Q: What surface does this minibinder cover on its target, a bacterial polymerase nucleotidyl transferase domain-containing protein?

The target is: MTDSKKHEVLVKKELTRILRVIRERYQPLKVILYGSTVTGQINEWSDIDLVVIKNTKRRFYDRIGEVVKLVKPRESLDVLVYTPEEYARLTKESWFVGEEVTKKGKVIYAV

The starting binder is: MKQEDLDKLQETAKGIKSKRLKKLMGALIGLLIIVKQNPKMKDDVEKAVNALKDKSADELDEKLVNKALDIISKQ

Modelled complex:
Amino acid sequence: MTDSKKHEVLVKKELTRILRVIRERYQPLKVILYGSTVTGQINEWSDIDLVVIKNTKRRFYDRIGEVVKLVKPRESLDVLVYTPEEYARLTKESWFVGEEVTKKGKVIYAV
Amino acid sequence: MKQEDLDKLQETAKGIKSKRLKKLMGALIGLLIIVKQNPKMKDDVEKAVNALKDKSADELDEKLVNKALDIISKQ
């Protein structure tokens, strides 16, 4: 059995746990998974990449810290938190958000 | 930052071969767009970009982050 396959199992378990915590304790409008976890190219160095859509007045910096505190990730996690207005704009104006997140990503939770 | 400069930056980022660098650049460009549309968020976004610098894996990552900080500071 390869180390890459063992890591894939751990990443998928961690994603399930993270999503449960986010749904129950953060209560966002939407969670989008993107990057290598979506494409199935998971290896020993793969991150879990999430975009979280939440109605919030918190400062951008503080939103990320809040999610990380709730989740307490056990694997490498990259998370960005946008308001719906920010996300709508980025989908239109950012090639990366439009292509890699909105188009190629997978909505794993939505209200 | 002028829209044409942002468009050029995005075209450059599309050509990045490294998935890690492309992802980092995508995150930085998103933050630049947010500041451009809402200058009141400048300090907030600078703190977020500085946090990326602290997590940087190598010297190239730090150079990209420092460029983004410089652009944001001039907004």
């Amino acid at each position: 059995m390869t180390d890459s396959k063992k890591h894939e199992v751990l990443v998928k378990k961690e994603l399930t746990r993270i999503l449960r915590v986010i749904r129950e304790r953060y209560q966002p409008l939407k969670v989008i998974l993107y990057g290598s976890t979506v494409t199935g190219q998971i290896n020993e160095w793969s991150d879990i990449d999430l975009v979280v859509i939440k109605n919030t007045k918190r400062r951008f910096y503080d939103r990320i810290g809040e999610v990380v505190k709730l989740v307490k990730p056990r694997e490498s996690l990259d998370v960005l938190v946008y308001t719906p207005e920010e996300y709508a704009r980025l989908t239109k104006e950012s090639w990366f958000v439009g292509e890699e997140v909105t188009k190629k990503g997978k909505v794993i939770y939505a209200v | 930052m002028k829209q044409e400069d942002l468009d050029k930056l995005q075209e450059t980022a599309k050509g990045i071969k490294s998935k890690r660098l492309k992802k980092l650049m995508g995150a930085l460009i998103g933050l630049l767009i947010i500041v451009k549309q809402n200058p009141k968020m400048k300090d907030d976004v600078e703190k977020a970009v500085n946090a990326l610098k602290d997590k940087s894996a190598d010297e190239l990552d730090e150079k990209l982050v420092n460029k983004a900080l410089d652009i944001i500071s001039k907004q």

A: It covers the target's acidic cluster of D47, D49 and D78, a helical stretch carrying R89, L90, E93, W95 and F96, and the aromatic pair F60 and Y61. The binder's second helix supplies most of the contacts. None of these binders has been made or assayed, so structures and outcomes alike are computed.

Q: Round one swaps Q to D at position 10, G to S at 26 and Q to D at 37. On the target, the old residues respectively hydrogen-bond to the E93 and W95 backbone, graze F96 and hydrogen-bond to R89. Does this compromise binding?

A: Yes, severely, by prediction, so the start remains the incumbent. Binder S26 meets target F96 and D37 pairs with target R89, but D10 loses the E93 backbone bond. Aspartate may be too short there, though the swaps cannot be separated.

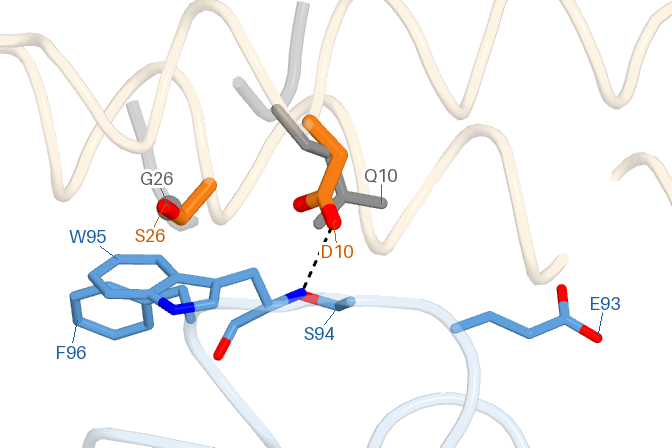
Q to D at 10 and G to S at 26 beside target E93, S94, W95 and F96, with old side chains gray, new ones orange and target residues blue. Throughout, dashed lines are the polar contacts of just the one model drawn; a bond that most other predictions lack is treated as absent in the text.

Q: Round two swaps A to G at position 13, K to E at 23 and A to I at 48. The alanines touch target W95 and F60 respectively, and the lysine forms salt bridges with the acidic cluster. Is this an improvement?

A: No, it is predicted to be a long step backward, with no reliable placement on the target. A glutamate facing aspartates would plausibly be repelled.

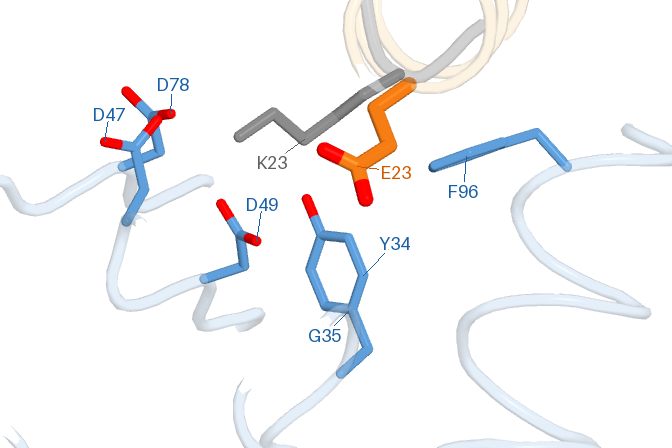
K to E at 23, overlaid on the earlier pose, near target D47, D49 and D78.

Q: Round three swaps A to L at position 13, Q to D at 37 and S to K at 73. The alanine touches target W95, the glutamine bonds to R89, and the serine has no steady partner. Would binding be weaker or stronger?

A: Probably neither: the prediction is roughly equal, and the incumbent stays. Binder L13 reaches both target W95 and F96, while D37 only grazes R89. A gain and a loss may cancel.

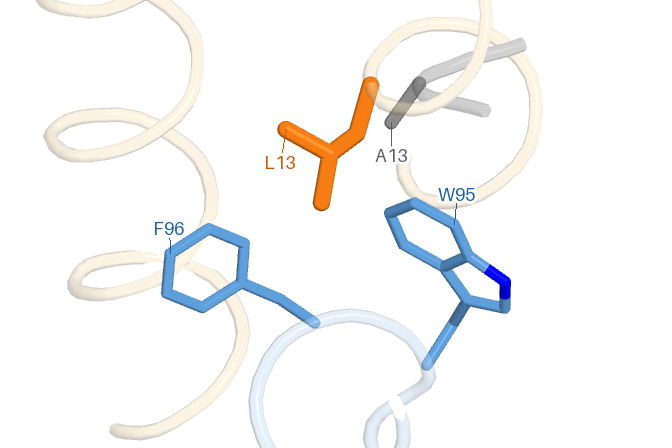
A to L at 13 beside target W95 and F96.

Q: Round four swaps A to Y at position 27, where the second helix just brushes target L80. Does that compromise binding?

A: No, it is a predicted improvement and becomes the incumbent. The tyrosine hydrogen-bonds to target Y34 and lies against L80 and F96, probably filling space that alanine leaves empty. The binder also shifts, and its K36 pairs with target E93.

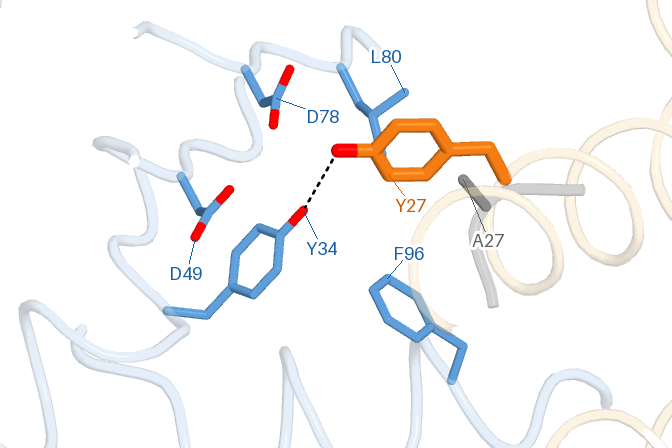
A to Y at 27 among target Y34, L80 and F96.

Q: Round five swaps K to H at position 22, K to I at 23 and I to K at 34. In order, the old residues contact target W95, the acidic cluster, and a patch of Y82, E86 and L90. Is this variant better?

A: No, it is computed to be far worse, and no trustworthy arrangement emerges. Removing a charge from the acids while adding one to a largely nonpolar patch could hurt at both sites.

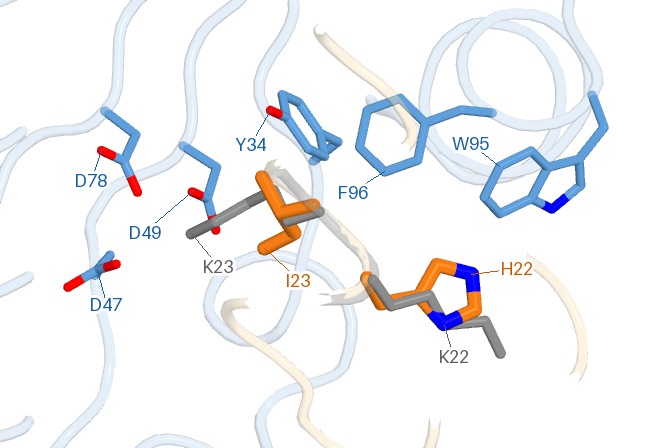
K to I at 23 and K to H at 22, overlaid on the earlier pose, near target D47, D49, D78 and W95.

Q: Round six swaps K to Y at position 23, I to R at 33 and K to T at 36. The lysines pair with the target's acidic cluster and E93, and the isoleucine rests against R89, L90, E93 and S94. Weaker or stronger?

A: Much weaker, the prediction says, with no dependable pose to inspect. Giving up the salt bridges of both lysines is one likely cost.

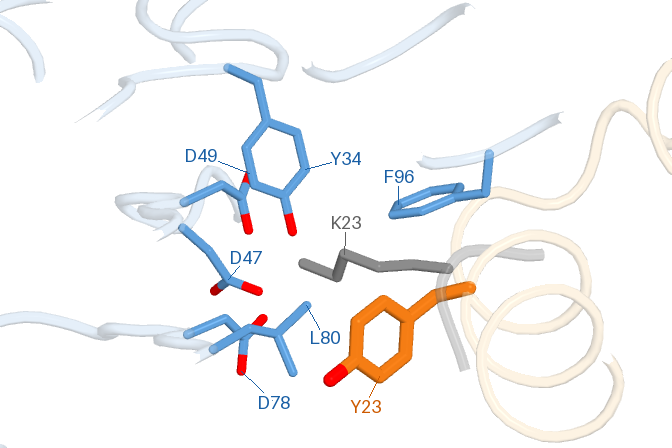
K to Y at 23, overlaid on the earlier pose, near target D47, D49 and D78.

Q: Round seven swaps L to E at position 31, Q to I at 37 and L to P at 69. The first leans on target F60, while the others graze R89 and Y61. Does binding suffer?

A: Yes, predicted binding falls sharply. Binder I37 touches target R89, but E31 nearly leaves F60 and P69 has no steady contact. A charge beside an aromatic ring and a proline within the fourth helix are both plausible causes.

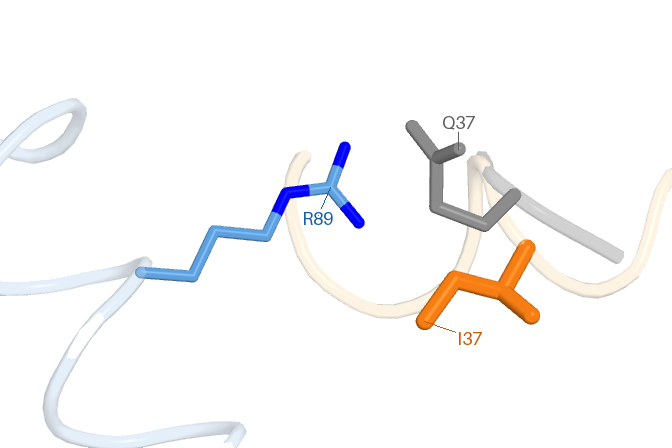
Q to I at 37 beside target R89.

Q: Round eight swaps K to V at position 22, I to R at 33 and Q to L at 75. The lysine touches target W95, the isoleucine sits against L90 and its neighbors, and the glutamine skims R59 and F60. Is this an improvement?

A: No, a large setback is predicted, and the binder's placement is uncertain. Arginine at 33, shared with round six, may sit poorly beside the target's positive R89, but it never appears alone.

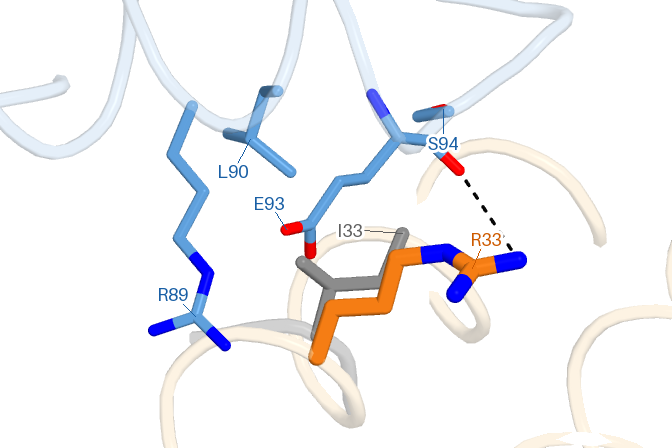
I to R at 33 near target R89, L90, E93 and S94.

Q: Round nine swaps A to L at position 13, G to K at 15 and R to K at 20. Only the alanine has a steady partner, target W95. Would this bind more weakly or more strongly?

A: More strongly, by prediction, and all three swaps carry forward. Binder L13 spans target W95 and F96, while Y27 trades target F96 for Y61 and I64. Leucine probably covers the rings better, although replacing glycine could also steady the first helix.

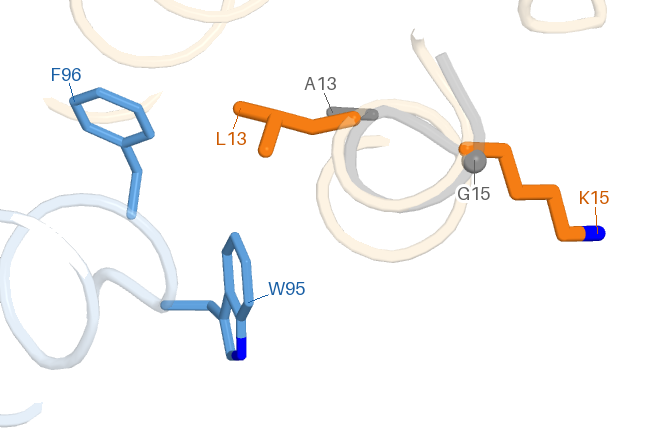
A to L at 13 and G to K at 15, with target W95 and F96.

Q: Round ten swaps only Q to D at position 37, which rests against target R89. Does it compromise binding?

A: Yes, modelled binding is weaker. The aspartate forms a salt bridge with target R89 but also approaches the negative E93, and binder Y27 loses target Y61 and I64. Repulsion and lost packing may outweigh the new pair.

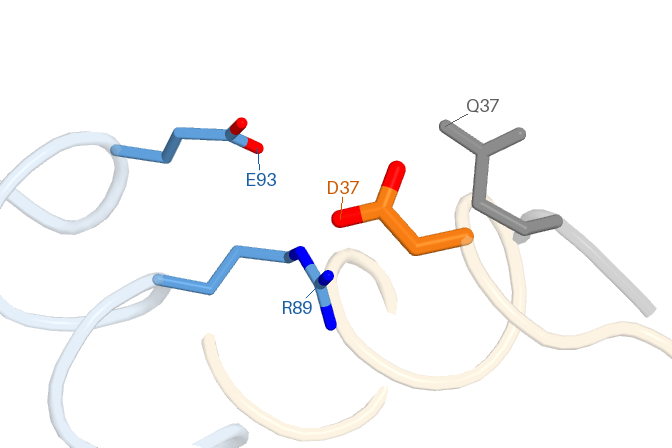
Q to D at 37 near target R89 and E93.

Q: Round eleven swaps Y to K at position 27, L to F at 28 and K to Y at 55. The tyrosine touches target Y61, I64 and L80, and the other two have no steady contact. Does this improve on the incumbent?

A: Yes, it is a predicted improvement and takes over. Binder K27 lies along target F60, Y61 and L80, presumably using its hydrocarbon stem. F28 and Y55 find no lasting target partner, so the contacts do not reveal which swap helps.

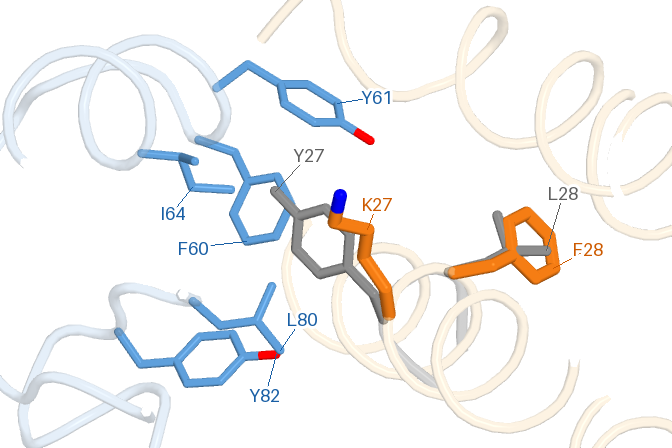
Y to K at 27 and L to F at 28, with target F60, Y61, I64 and L80.

Q: Round twelve swaps Q to N at position 10, which bonds to the target backbone at E93 and W95 and touches S94. Weaker or stronger?

A: The prediction is about equal, so glutamine stays. Asparagine keeps those backbone bonds, suggesting that either amide can serve. Unlike aspartate, both have side chains that donate hydrogen bonds.

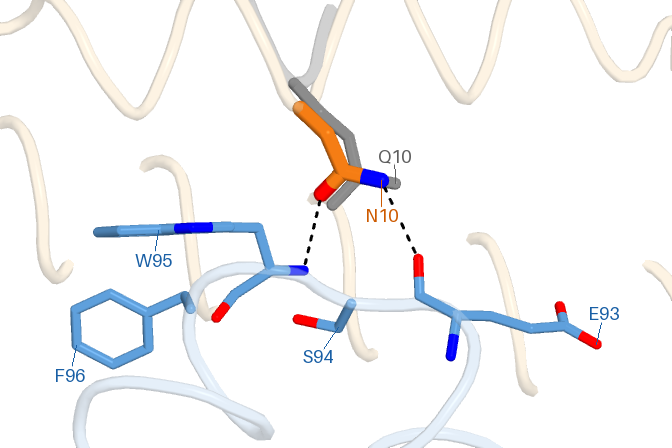
Q to N at 10 beside target E93, S94 and W95.

Q: Round thirteen swaps G to N at position 30, K to R at 36 and L to Y at 69. The glycine grazes target L90, the lysine pairs with E93, and the leucine brushes Y61. Is binding compromised?

A: Yes, heavily, in the prediction. Binder N30 hydrogen-bonds to target Y82 and S94, but R36 and Y69 make no steady contact, and binder L13 loses target F96. A side chain at 30 may disturb the surrounding fit.

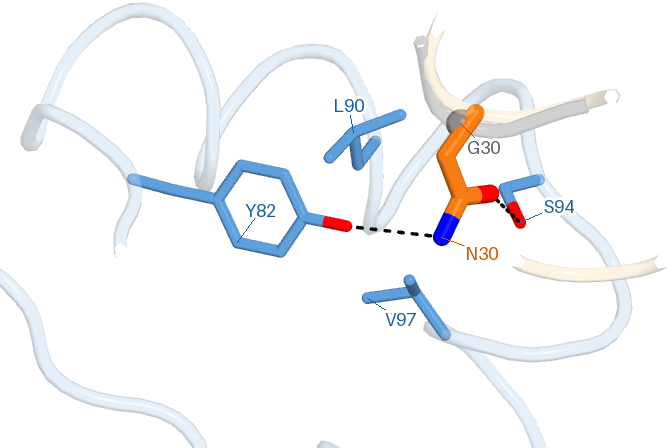
G to N at 30 among target Y82, L90 and S94.

Q: Round fourteen swaps L to F at position 13, which lies against target W95 and F96. Is that an improvement?

A: No, it is a large predicted step backward. Phenylalanine touches the same rings, but binder K23 loses its salt bridge to target D78. The bulkier side chain may nudge the binder out of register.

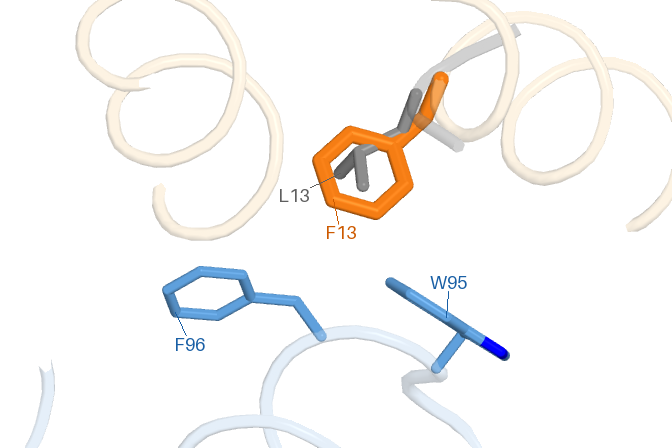
L to F at 13 beside target W95 and F96.

Q: Round fifteen swaps Q to Y at position 10, K to H at 23 and Q to D at 37. These engage the target's E93 and W95 backbone, acidic cluster and R89, respectively. Would binding weaken or strengthen?

A: It is expected to weaken greatly. Binder D37 pairs with target R89, but Y10 loses the W95 backbone bond and H23 keeps only F96. A mostly neutral histidine probably cannot replace lysine among the acids.

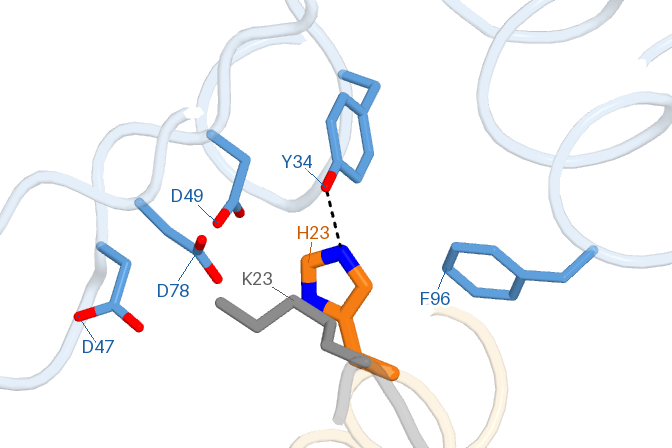
K to H at 23 near target D47, D49, D78 and F96.

Q: Round sixteen swaps K to L at position 19, which scarcely reaches target Q41. Does that compromise binding?

A: No, predicted binding matches the incumbent, which stays. Leucine has no steady contact, so this position seems to contribute little.

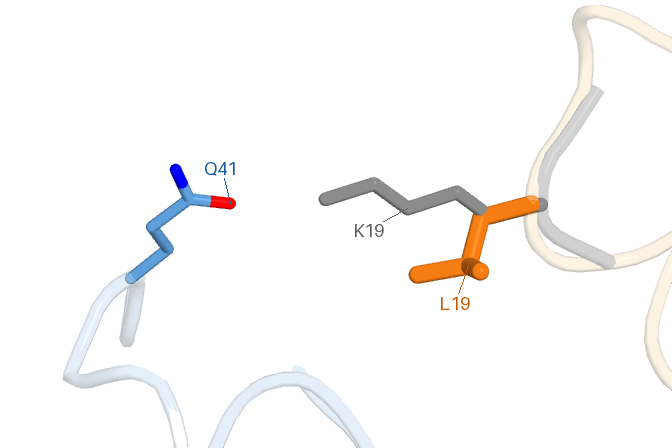
K to L at 19 near target Q41.

Q: Round seventeen swaps I to W at position 34, which nestles against target Y82, E86 and L90. Is this better?

A: No, it is computed to be worse. Tryptophan hydrogen-bonds to target E86 but gives up Y82 and L90, and binder K36 loses its bridge to target E93. The ring may be too large for this patch.

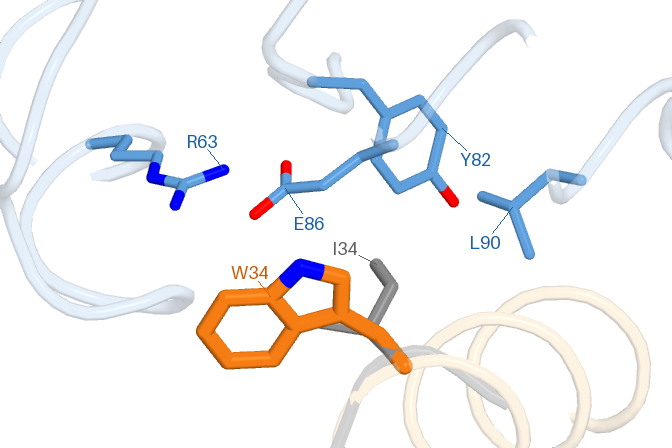
I to W at 34 among target Y82, E86 and L90.

Q: Round eighteen swaps Q to D at position 37 on the present incumbent, where glutamine still touches target R89. Weaker or stronger?

A: Roughly equal, by prediction, so glutamine stays. Aspartate pairs with target R89, this time without the close approach to E93 seen in round ten, which may explain the milder result. Binder K36 also nears R89, perhaps offsetting the attraction.

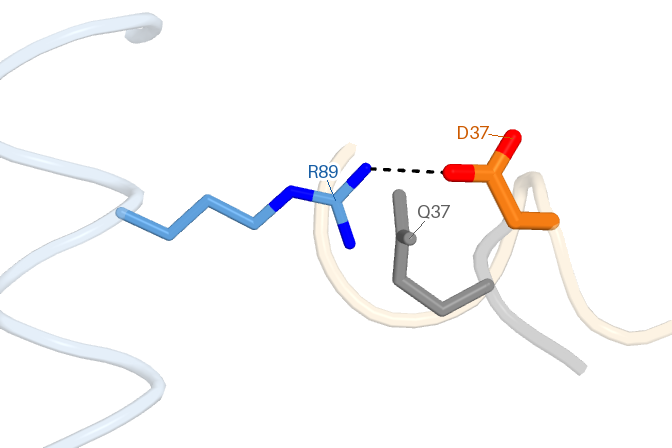
Q to D at 37 beside target R89.

Q: Which design is best overall?

A: The one from round eleven, predicted to bind far better than the start. It carries L13, K15, K20, K27, F28 and Y55.

Its sequence is: MKQEDLDKLQETLKKIKSKKLKKLMGKFIGLLIIVKQNPKMKDDVEKAVNALKDYSADELDEKLVNKALDIISKQ

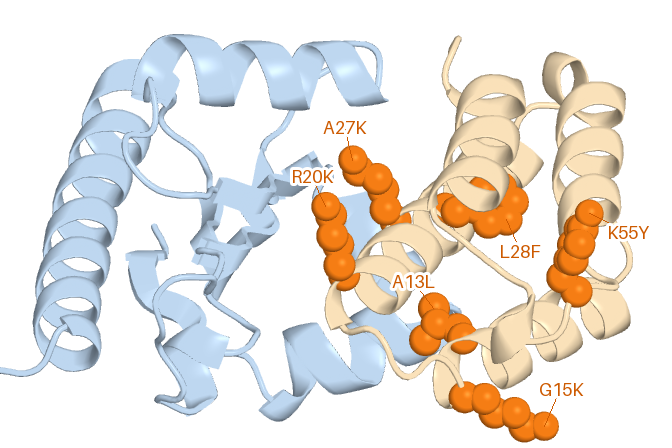
The whole final complex, with the target pale blue, the binder pale orange and side chains that differ from the start as orange spheres.

Q: What does this target want from a binder?

A: The predictions favor lysine at binder position 23 facing the acidic cluster, an amide at 10 for the target's E93 and W95 backbone, and leucine at 13 over W95 and F96. At 27, they favor a side chain long enough to cover target L80 and nearby aromatics. The best design also keeps its L31 on target F60, its I33 and I34 around target L90, and its K36 paired with target E93.

They disfavor phenylalanine at 13 and tryptophan at 34, and aspartate at 37 brings no gain even with a salt bridge. Every variant that replaces binder K23 or G30, or puts a charge at 31, 33 or 34, fares far worse, though always alongside other swaps. Here, a new polar contact seldom makes up for disturbing the existing fit.